# Designing a minibinder for an L7ae family protein

The target is a 50S ribosomal protein L7ae family protein from Thermotogota.

Target sequence: MGFEGYYEIKKDQELAGFLGIAAKTKKIVVGKDHIKSYLKTPKITKKLLILACDISEGQKKDWMHRGSYAGAKILYLCHTPKTLLAKAIGKTEVSAVAIADDRLIDGLVAKLGLS

Starting binder: QNYSKPMVEILAELLEEVLEEKVKKNPKFYRRFRRLIRRVRRSKKEKDLQEVVADLDEFEAEEAQ

This is the structural model for those sequences.
């Protein structure tokens, strides 16, 4: 069946404020190479990726593969395209972001009822 | 209402770490940044946080000048 840590988030409009504040905390990772490095870092015990709804199918499969291998949760935002995801974190265009803080991940998981 | 107290407190605590770094560089922005953190702690819904983000963006733009 599907990757156990993969979730489709339909009420994704309720995340913009959280992401905006989180971006100010320096705990958001952006950029394909930076996220790949984040996924390979053993000291980072909890890993979570957030994907825009208009990410290409190839990029989505690549992040699902890499995330599954790293034990990461992956949140697919059903109604948030790259431009809105970027706006939430103060960038111009972003297809994926990662959260590098265990407490933020726990809080987001609880807010979304994941587990 | 959409945000539990643990979520906004986690966000505020992480912003306090950022504030400690900013105070070392430029203390004149300290009081304004603390007020923004207080607003995060008091936030009950998504719109409240979005308003703080907008004000943090303005603060950072002024700080960069």

Every structure and every effect on binding described here is computed rather than measured.

## The binder's first helix

Binder Val18 rests against target Thr25. Does the Val18Ala design gain or lose affinity? It is predicted to gain, and it becomes the baseline, the best design so far. Ala18 still touches Thr25, so a methyl group may fit this spot more comfortably than branched valine.

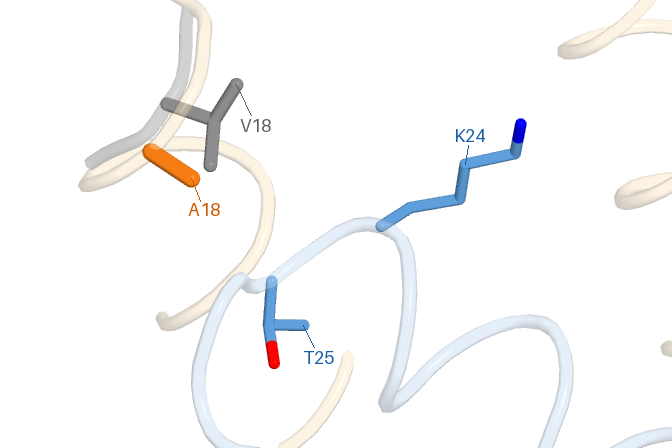
Val18Ala beside target Lys24 and Thr25, with the old side chain gray, the new one orange and target residues blue. Here and below, any dashes link polar atoms that lie close in one sampled model; a bond that most other predictions lack is treated as absent in the text.

Binder Leu19 only grazes target Lys24. If you ordered Leu19Met, would it bind better or worse than the baseline? Worse, by prediction, so leucine stays. Met19 finds no lasting contact, and binder Leu15 loses target Ile21 and Thr25, which suggests an indirect cost in this design.

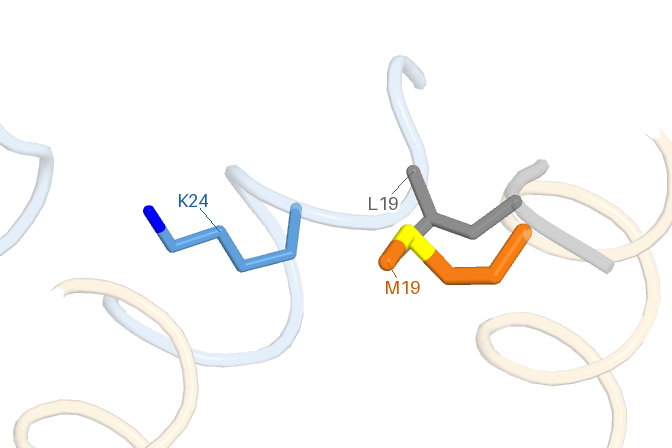
Leu19Met with target Lys24.

Binder Leu11 lies against target Phe18 and Ile21. Does Leu11Glu give better affinity than the baseline has? No, predicted affinity is far poorer. Glu11 keeps only Ile21, the binder shifts, and its Tyr3 loses target Phe18 and Lys111. Pushing a charged group into a greasy patch is the likely problem.

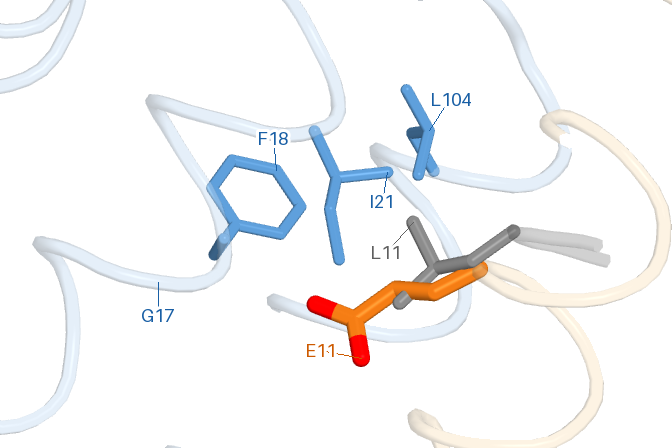
Leu11Glu with target Phe18, Ile21 and Leu104.

Binder Leu15 touches target Ile21, Lys24 and Thr25. With Leu15Ile, would binding suffer? Yes, it is expected to. Ile15 reaches only Ile21, and binder Tyr3, Leu11 and Leu14 also lose contacts. Isoleucine branches closer to the backbone and probably cannot cover the same surface.

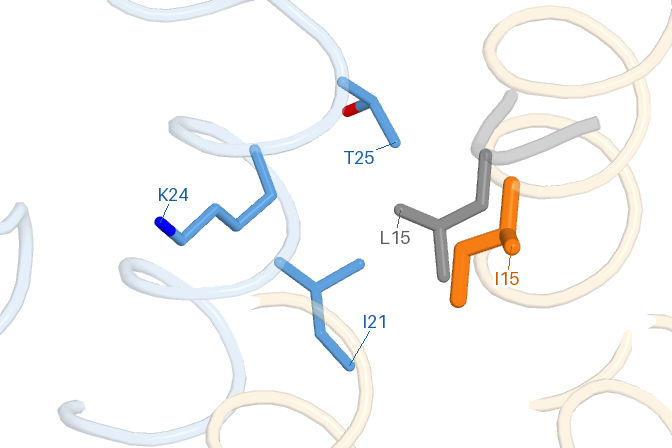
Leu15Ile with target Ile21, Lys24 and Thr25.

Binder Met7 meets target Phe18 and Gly107, while binder Leu14 meets target Thr25, Asp101, Arg103 and Leu104. True or false: Met7Ala/Leu14Ile binds less tightly than the baseline? True, in the prediction. Ala7 has no stable contact, and Ile14 trades Asp101 for target Lys27. Alanine may leave a gap, but either swap could be responsible.

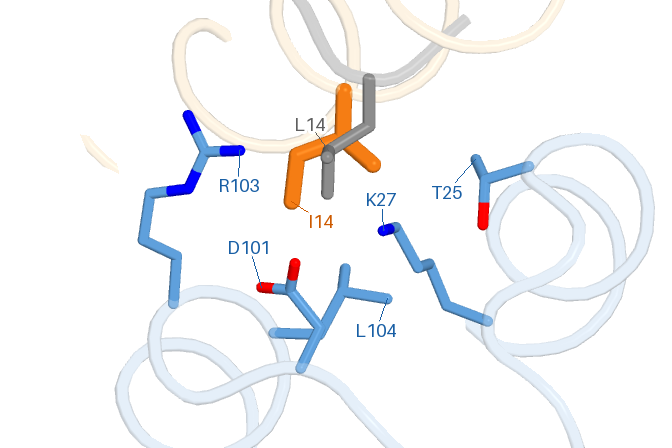
Leu14Ile with target Thr25, Lys27, Asp101, Arg103 and Leu104.

## The binder's third helix, alongside the first

Binder Ile10 touches target Arg103, and binder Glu60, in the third helix, forms a salt bridge with target Lys24. Does Ile10Trp/Glu60Tyr gain or lose affinity? It loses a great deal of predicted affinity. Trp10 adds target Gly107, Tyr60 touches Lys24 without pairing charges, and binder Tyr3 loses target Phe18. The added bulk, the missing charge or both may explain the drop.

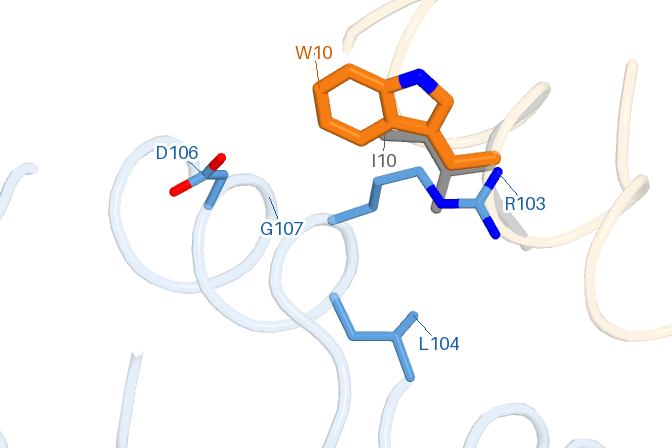
Ile10Trp with target Arg103, Leu104 and Gly107.

In the third helix, binder Leu49 sits against target Gly17 and Ile21. Before ordering Leu49Phe, would you expect better or worse binding? Modelled binding is far worse. Phe49 touches the same residues, so the contacts offer little explanation. A rigid ring may be too large this close to the target's backbone.

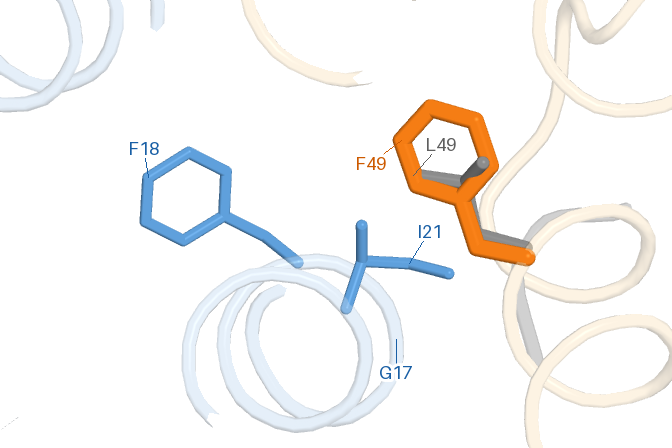
Leu49Phe with target Gly17, Phe18 and Ile21.

Binder Asp57 forms a salt bridge with target Lys24, which binder Leu19 brushes. Does Leu19Val/Asp57Glu improve on the baseline's affinity? No, computed affinity is much poorer. Glu57 touches Lys24 without the bridge, Val19 makes no lasting contact, and binder Leu15 loses target Ile21 and Thr25. The longer acid may misplace its charge, though valine could also contribute.

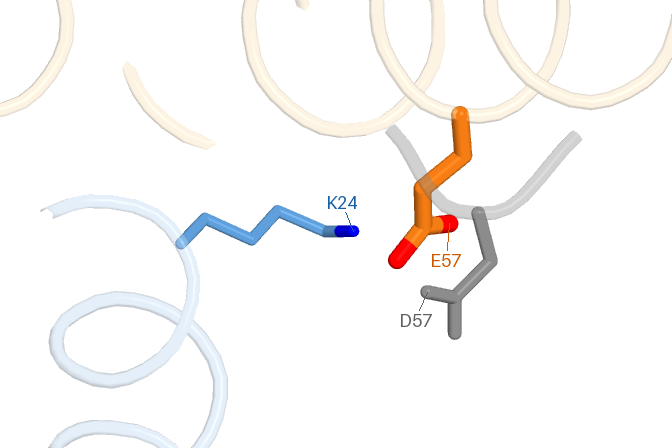
Asp57Glu with target Lys24.

Binder Glu46 touches target Glu14 and Leu15 and hydrogen-bonds to the backbone of target Gly17, while binder Val53 covers target Gly20 and Ile21. Would binding suffer with Glu46Asn/Val53Pro? Yes, it is predicted to suffer badly. Asn46 bonds to the backbone of target Gln13 and Gly17, and Pro53 trades Ile21 for target Lys24. Proline may distort the third helix, but its effect cannot be separated from that of the lost charge.

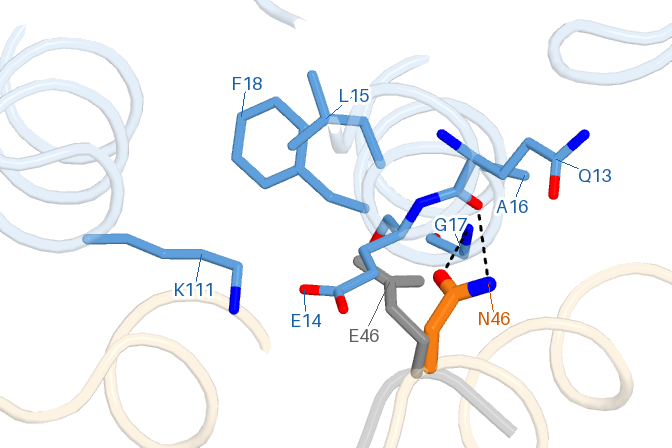
Glu46Asn with target Gln13, Glu14, Leu15 and Gly17.

The baseline still has Glu46 bonded to target Gly17, and its Phe59 makes no regular contact with the target. True or false: Glu46Asp/Phe59Leu binds less tightly? False; it is predicted to bind more tightly, and both swaps join Val18Ala in the baseline.

Asp46 hydrogen-bonds to the backbone of target Ala16, Gly17 and Phe18, while Leu59 stays off the target. Backbone NH groups near the start of a helix often welcome a short acidic side chain. That could explain a gain despite losses elsewhere, including binder Glu17's salt bridge to target Arg103, although neither swap is tested alone.

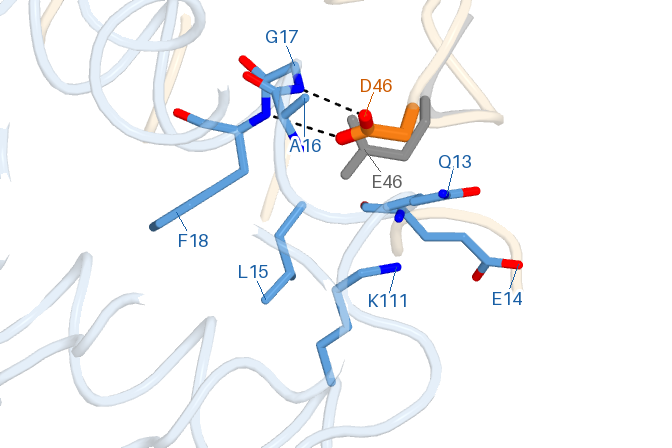
Glu46Asp with target Glu14, Leu15, Ala16, Gly17 and Phe18.

## Around target Phe18, Ile21 and Lys24

Binder Met7 leans on target Phe18 and Gly107. Does Met7Leu gain or lose affinity against this new baseline? Neither; predicted affinity is about unchanged, and methionine stays. Leu7 keeps both partners and adds target Lys111, suggesting that either sizeable nonpolar side chain can serve.

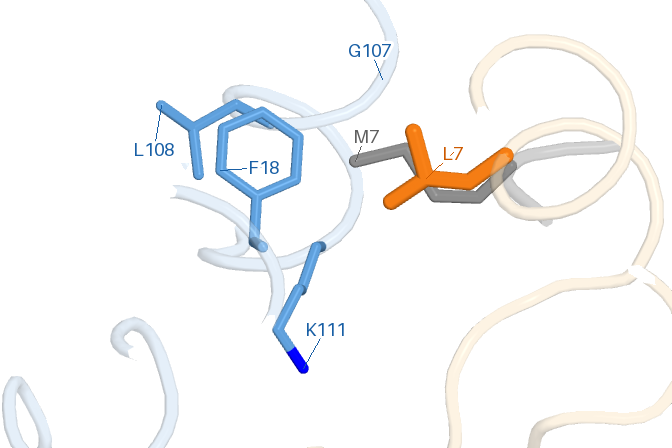
Met7Leu with target Phe18, Gly107 and Lys111.

Binder Val52 touches target Ile21. Suppose you are weighing an order for Val52Ile: does it bind better or worse? About the same, by computation, so valine stays. Ile52 only skims Ile21, which hints that close packing here is not critical.

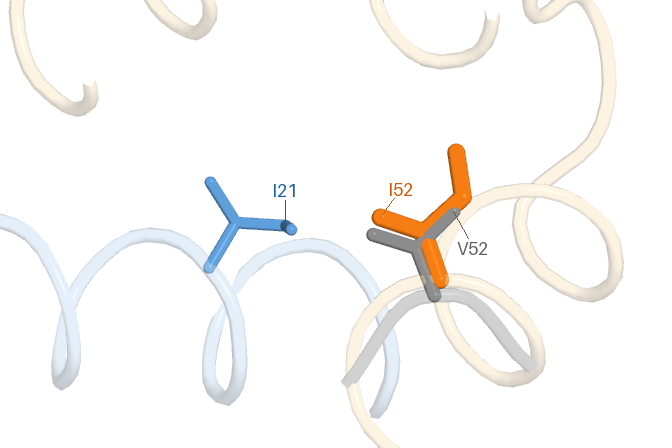
Val52Ile with target Ile21.

Binder Ile10 contacts target Arg103, and binder Leu15 contacts target Lys24 and Thr25. Does Ile10Thr/Leu15Gln give better affinity? No, predicted affinity is far poorer. The binder cannot be placed reliably on the target, so its new contacts are unknown. Both swaps replace nonpolar side chains with polar ones, which may undermine the first helix's packing.

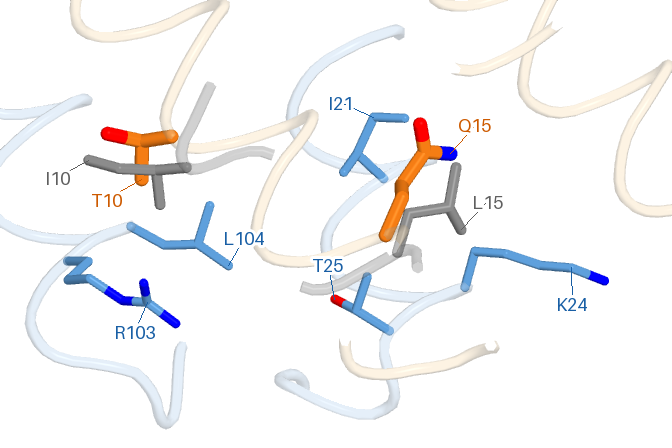
Ile10Thr/Leu15Gln with target Ile21, Lys24, Thr25, Arg103 and Leu104.

In the current baseline, binder Leu19 has no persistent target contact. If Leu19Met is made now, would binding suffer? No, it is expected to hold steady, and leucine is kept. Met19 reaches target Lys24, and this time binder Leu15 loses nothing. The swap's earlier cost therefore seems to depend on the surrounding design.

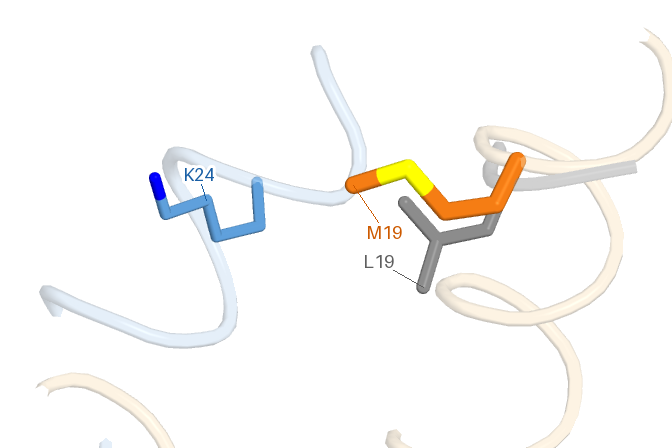
Leu19Met beside target Lys24.

## The rim and centre of the interface

Binder Lys5, early in the first helix, does not engage the target. True or false: Lys5Pro binds less tightly than the baseline? False; modelled binding is roughly equal, and the swap is not kept. Pro5 also stays clear of the target. It is probably tolerated because a helix's first turn does not need the backbone NH that proline lacks.

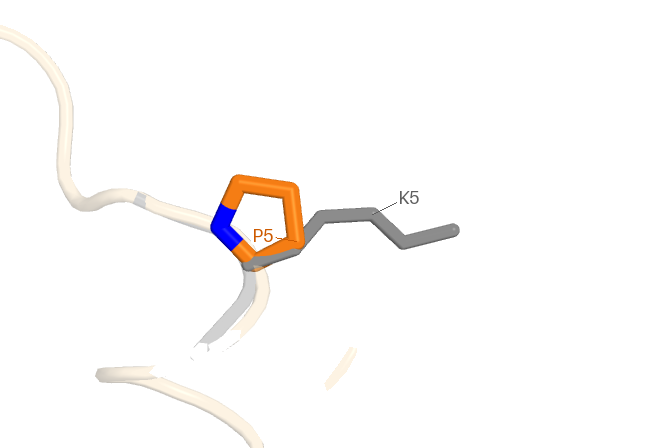
Lys5Pro, with no target residue near enough to draw.

Neither Pro6 nor Glu51 of the binder holds a contact with the target. Does Pro6Glu/Glu51Ala gain or lose affinity? Neither, in the prediction, so the baseline stands. Glu6 and Ala51 likewise sit outside the interface, which probably explains why they matter little.

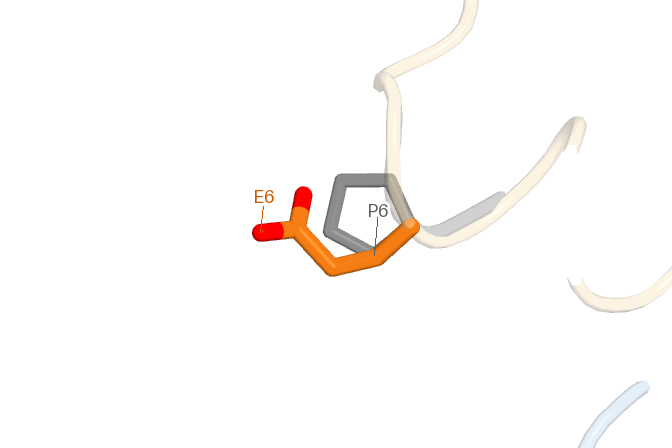
Pro6Glu, with no target residue near enough to draw.

Binder Leu11 now nestles against target Phe18, Ile21 and Leu104, and binder Gln50 touches target Ala16. If you ordered Leu11Met/Gln50Asp, would it bind better or worse? Predicted binding is about the same, and neither swap is kept. Met11 retains Phe18 and Ile21 but not Leu104, while Asp50 just brushes target Gly17. Unlike glutamate, methionine keeps position 11 nonpolar, which may be what this patch chiefly needs.

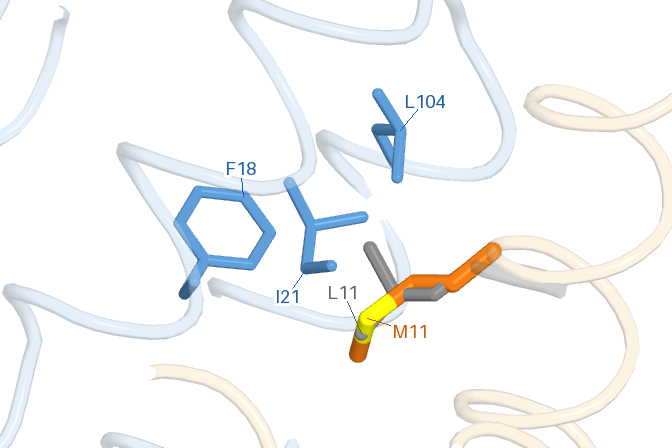
Leu11Met with target Phe18, Ile21 and Leu104.

## The whole interface

The best design overall carries Val18Ala/Glu46Asp/Phe59Leu. It is predicted to bind better than the starting binder, and its interface is modelled with confidence.

Final binder: QNYSKPMVEILAELLEEALEEKVKKNPKFYRRFRRLIRRVRRSKKDKDLQEVVADLDELEAEEAQ

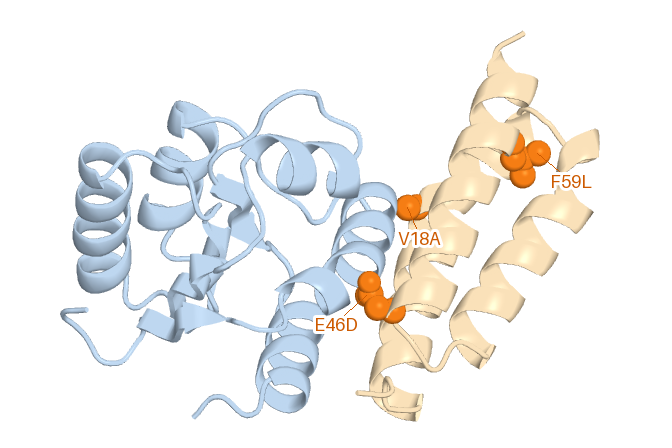
The final complex, with the target pale blue, the binder pale orange and the side chains changed by Val18Ala/Glu46Asp/Phe59Leu as orange spheres.

The predictions favor medium-sized nonpolar side chains over the target surface formed by Phe18, Ile21, Thr25 and Leu104. On the binder's first helix, that means methionine or leucine at 7, leucine or perhaps methionine at 11, leucine at 15 and a small alanine at 18. On the third helix, it means leucine at 49 and valine or isoleucine at 52. Binder Ile10, Leu14 and Val53 complete the packing, though they are changed only in paired swaps.

Among polar contacts, the favored design sets binder Asp46 against the backbone of target Ala16 to Phe18, and binder Asp57 and Glu60 against target Lys24. This evidence also comes from paired swaps.

The predictions argue against a negative charge at binder position 11, isoleucine at 15 and phenylalanine at 49. Less certainly, they disfavor shrinking 7, making 10 and 15 polar, placing tryptophan at 10 or proline at 53, and giving up a salt bridge to target Lys24.